Student: The target is the W2 domain of eukaryotic translation initiation factor 5 from Dictyostelium discoideum.

Target sequence: EEQDEDDEQEEGQEKESDPVSSISSFLETNPADQELMEKLDSVQEEFGLRSSATSKAAIEALCKNAENTIKFVKTQTALLKKISKRRDGKLGILLGFEELCVKDETLLKSIQGILKNLFDAGILTEENILKWYHQKAKSKVVIKACKDFIAWLETAEEEEEDE

Starting minibinder: MLESIARKLLYMLSKGRRSVSARALREAREFLEYLRRNGLIEEADKMDADEVFVMWLNFLGELRAAQ

All structures and binding effects here are computed, not measured.

True or false: changing the binder's arginine 17 to tryptophan and aspartate 50 to tyrosine weakens binding.

Tutor: True, predicted binding is weaker, so the starting design remains our reference, the best so far. Loop residue Arg17 loses its salt bridge to target Glu126, and Trp17 only grazes target Glu158. In helix 4, Asp50's bridge to target Lys74 gives way to Tyr50 lying against target Lys116, Asn117 and Asp120. The pose shifts, and the new packing apparently cannot replace the charge pairs.

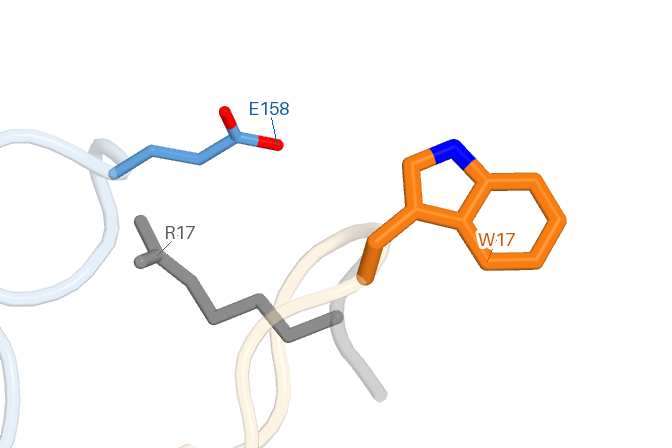
Arginine 17 to tryptophan near target Glu158, with the old binder laid onto the new pose, the old side chain gray, the new orange and target residues blue. These views use one predicted model apiece and draw its polar contacts as dashes; the description keeps to bonds found in a majority of the models.

Student: Does changing isoleucine 5 to threonine and glycine 16 to serine hurt?

Tutor: No, predicted binding is essentially unchanged, and the reference stays. Gly16 only brushes target Glu160, whereas Ser16 reaches from the loop to target Phe119 and hydrogen-bonds to the backbone of target Asp120. Position 5, in helix 1, makes no lasting contact either way.

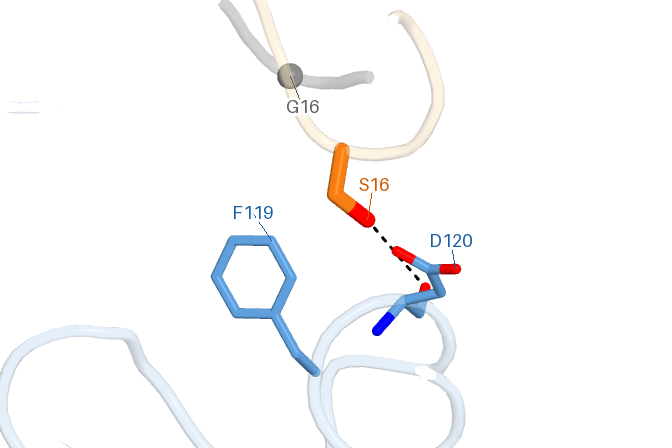
Glycine 16 to serine, with target Phe119 and Asp120.

Student: Good or bad for binding: serine 19 to lysine with aspartate 50 to asparagine?

Tutor: Neither, by prediction, so both are dropped. Ser19 skims target Glu159, while Lys19 forms a salt bridge with target Glu163. Asn50 trades the bridge to target Lys74 for a hydrogen bond to the backbone of target Gly113. Gain and loss may cancel.

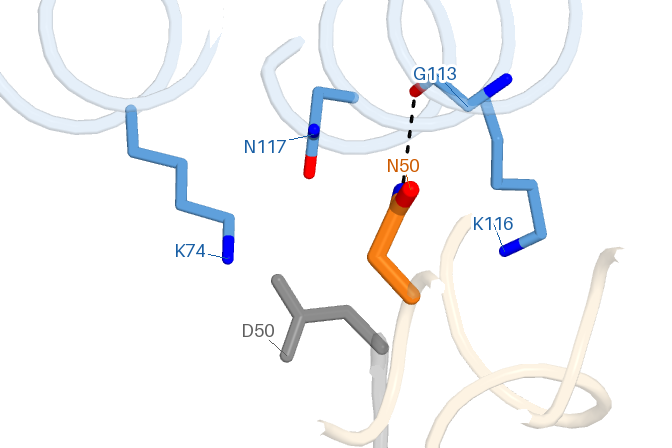
Aspartate 50 to asparagine, with target Lys74, Gly113, Lys116 and Asn117.

Student: So if I change only glycine 16 to serine, does binding go down?

Tutor: No, predicted binding goes up, and this mutant becomes the reference. Ser16 rests against target Phe119, and binder Ser21 gains a hydrogen bond to target Glu159. Serine is less flexible than glycine and may steady the loop. Thr5 presumably offset that benefit earlier.

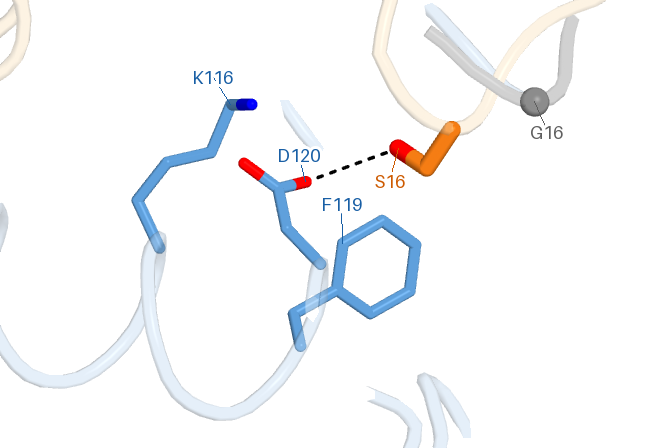
Glycine 16 to serine, with target Lys116, Phe119 and Asp120.

Student: True or false: serine 21 to lysine with tryptophan 56 to threonine binds less tightly than the reference.

Tutor: True, it is predicted to. Lys21 forfeits the hydrogen bond to target Glu159, and little Thr56, in helix 4, no longer reaches target Trp152 as Trp56 does. Either loss could be responsible.

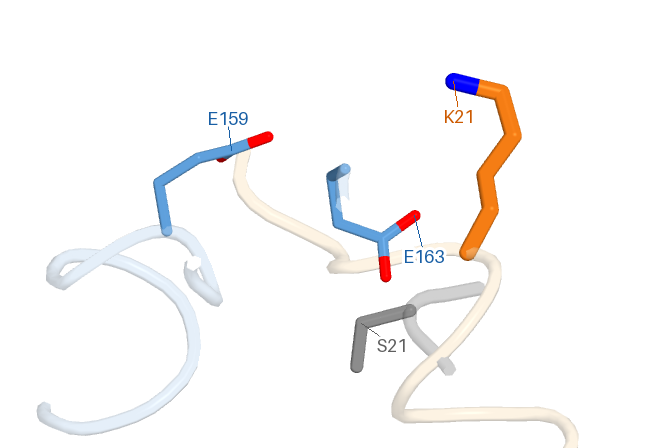
Serine 21 to lysine, with target Glu159 and Glu163.

Student: Does serine 16 to lysine with arginine 18 to histidine hurt?

Tutor: Yes, modelled binding suffers. Yet Lys16 keeps target Phe119 and adds target Asp120, while His18 turns a glancing contact with target Glu160 into a hydrogen bond. Binder Val54 leaves target Gln112, but the contacts offer no clear explanation.

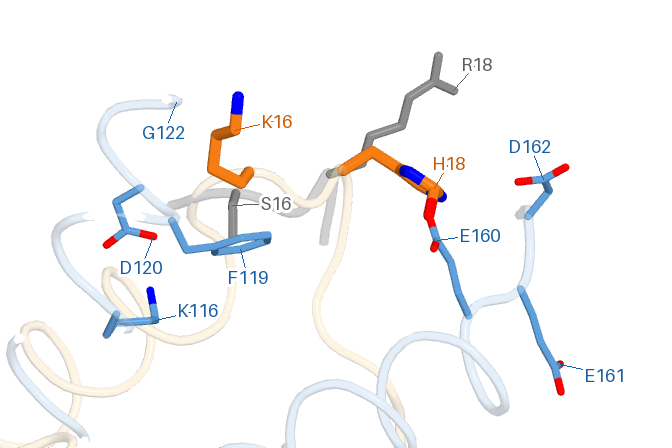
Serine 16 to lysine and arginine 18 to histidine, with target residues including Phe119, Asp120 and Glu160.

Student: Good or bad: arginine 36 to glutamate?

Tutor: Neither, as computed, so the reference stands. This helix 2 position has no stable target contact with either residue, which probably explains why it tolerates a charge reversal.

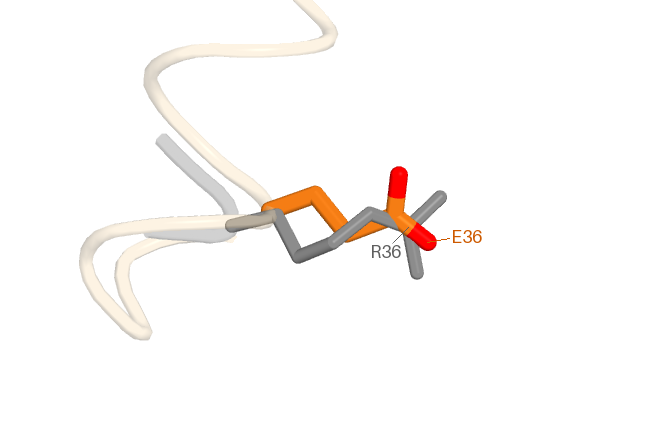
Arginine 36 to glutamate, with no target residue near enough to draw.

Student: If I change alanine 6 to glycine and leucine 10 to methionine, does binding fall?

Tutor: Yes, predicted binding drops. Neither helix 1 position engages the target, before or after. The cause may be internal, since glycine tends to destabilize helices and methionine packs differently from leucine.

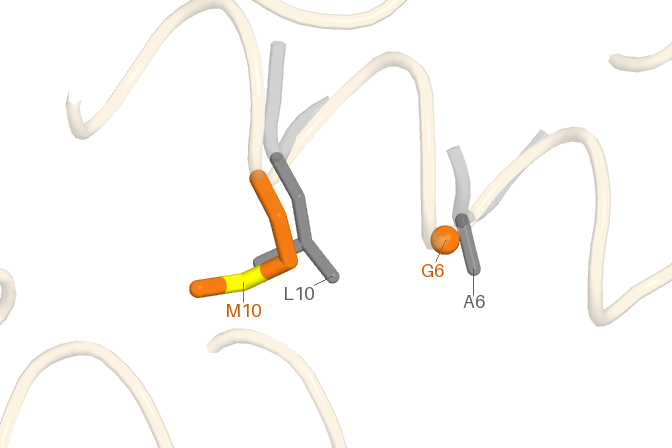
Alanine 6 to glycine and leucine 10 to methionine, with no target residue in drawing range.

Student: True or false: serine 14 to glutamate with glutamate 30 to glutamine loosens binding.

Tutor: True, and the predicted loss is large. Neither Ser14 in helix 1 nor Glu30 in helix 2 holds the target in the reference. The mutant cannot be placed reliably on the target, so contacts cannot tell us why.

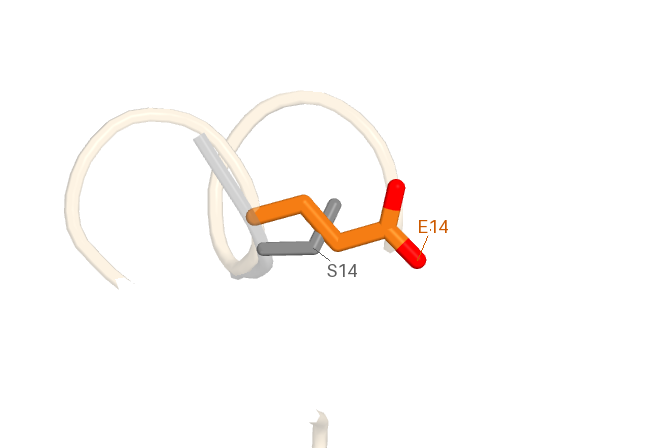
Serine 14 to glutamate, with the old binder laid onto the new pose and no target residue near enough to draw.

Student: Does aspartate 50 to phenylalanine with arginine 64 to asparagine hurt?

Tutor: Yes, it hurts predicted binding. Phe50 lies against target Lys74, Gly113 and Asn117 but cannot keep the salt bridge to Lys74. Farther along helix 4, Asn64 reduces the bridge with target Asp148 to a hydrogen bond. These charged target residues seem to prefer charged partners.

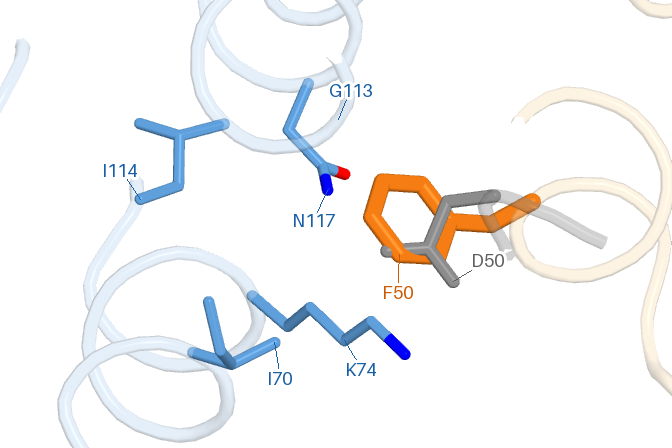
Aspartate 50 to phenylalanine, with target Ile70, Lys74, Gly113, Ile114 and Asn117.

Student: Good or bad: alanine 24 to asparagine with glutamate 27 to glutamine?

Tutor: Good, by prediction, and both enter the reference. Neither original helix 2 residue has a stable target contact. Asn24 now just brushes target Trp152 and Gln27 remains unengaged, so the contacts leave the gain largely unexplained.

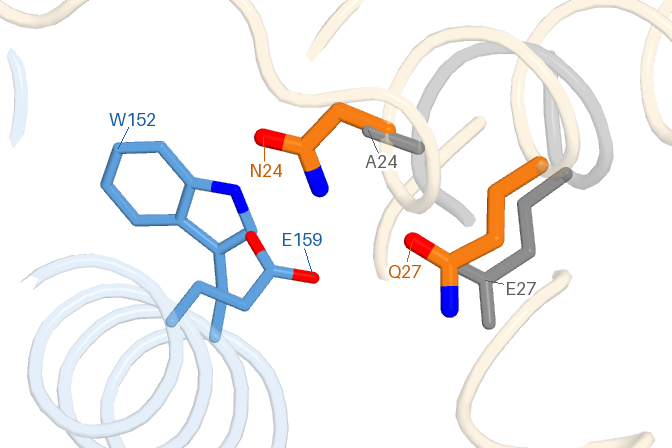
Alanine 24 to asparagine and glutamate 27 to glutamine, with target Trp152 and Glu159.

Student: So if I change arginine 18 to glycine and tryptophan 56 to phenylalanine, does binding go down?

Tutor: No, computed binding rises, making this the reference. Gly18 gives up a salt bridge to target Glu160, and Phe56 touches target Trp152 more lightly than Trp56 does. However, binder Asn24 now hydrogen-bonds to that tryptophan. A freer loop or a smaller ring might let it settle there.

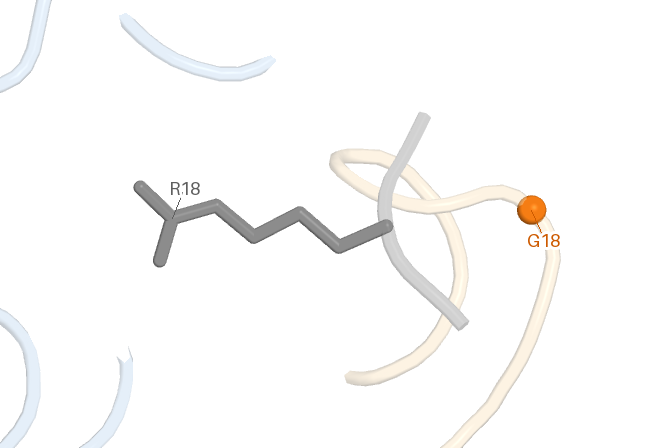
Arginine 18 to glycine, with the old binder laid onto the new pose and no target residue in drawing range.

Student: True or false: methionine 12 to glutamate with asparagine 58 to arginine weakens binding.

Tutor: True, in the prediction. Glu12, in helix 1, keeps the backbone hydrogen bond to target Lys116 and adds a salt bridge, but it also sits near target Asp120, which may repel it. Arg58, like Asn58, only grazes target Asp148, and binder Asn24 loses its bond to target Trp152.

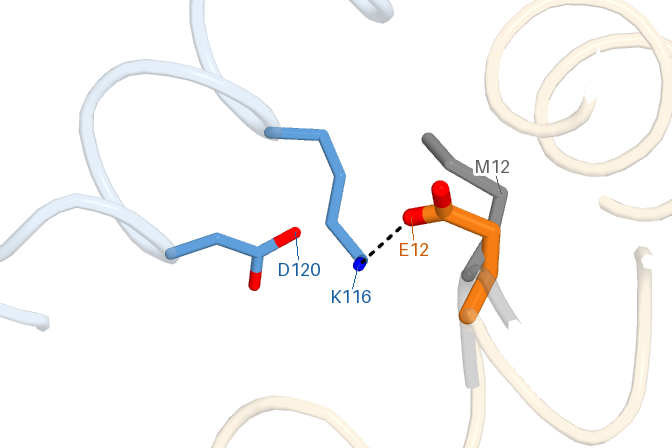
Methionine 12 to glutamate, with target Lys116 and Asp120.

Student: Does arginine 36 to glutamate with asparagine 58 to histidine hurt?

Tutor: No, it helps predicted binding slightly, and both join the reference. In helix 4, His58 hydrogen-bonds to target Asp148, which Asn58 hardly reaches. Glu36 still has no target partner and is neutral alone in the earlier mutant, so histidine is the likelier contributor.

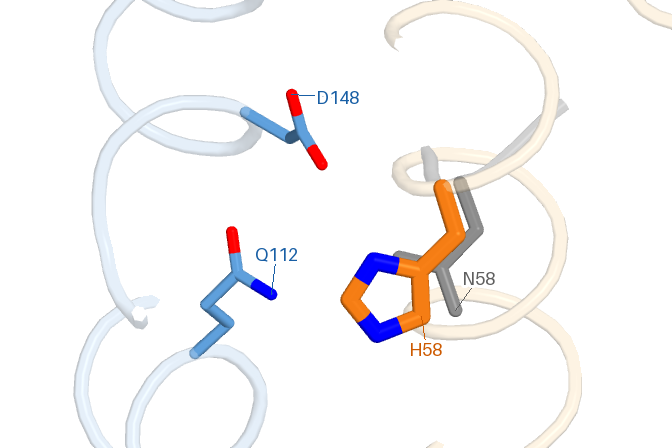
Asparagine 58 to histidine, with target Gln112 and Asp148.

Student: Good or bad: alanine 6 to glycine with aspartate 45 to alanine?

Tutor: Bad, as modelled. Neither position 6 nor position 45, in helix 3, engages the target before or after, yet binder Lys15 and Ser16 lose their packing against target Asp120. Both Gly6 mutants fare worse, hinting at a loosened helix 1, though that change never appears alone.

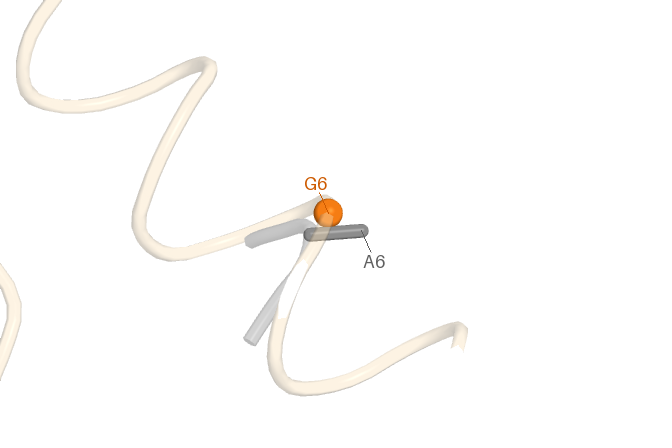
Alanine 6 to glycine, with no target residue near enough to draw.

Student: Which design is best overall?

Tutor: The one carrying Ser16, Gly18, Asn24, Gln27, Glu36, Phe56 and His58: MLESIARKLLYMLSKSRGSVSARNLRQAREFLEYLERNGLIEEADKMDADEVFVMFLHFLGELRAAQ

Its predicted binding is far better than the starting design's, with moderate confidence in the modelled interface.

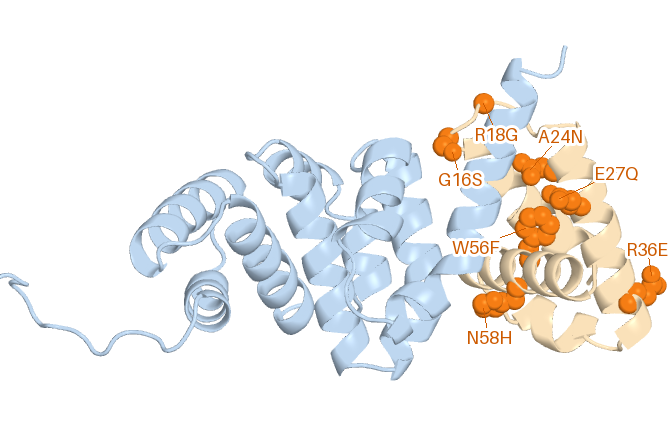
The final complex, with the target pale blue, the binder pale orange and side chains that differ from the start as orange spheres.

Student: What does this target want from a binder?

Tutor: The predictions favor a hydrophobic center, with binder Leu13, Phe53 and Leu57 against target Trp152, the latter two also covering target Phe149. Around it they favor complementary charges: binder Lys15, Asp50 and Arg64 facing target Asp120, Lys74 and Asp148, respectively. Binder Met12 adds a backbone hydrogen bond to target Lys116.

They also favor a small serine at binder position 16 beside target Phe119, and hydrogen-bonding side chains at 21, 24 and 58 for target Glu159, Trp152 and Asp148.

The warnings are less certain because they come from paired changes. The predictions discourage aromatic residues at binder position 50, glutamate at 12 or 14, lysine at 16 or 21, threonine at 56 and glycine at 6.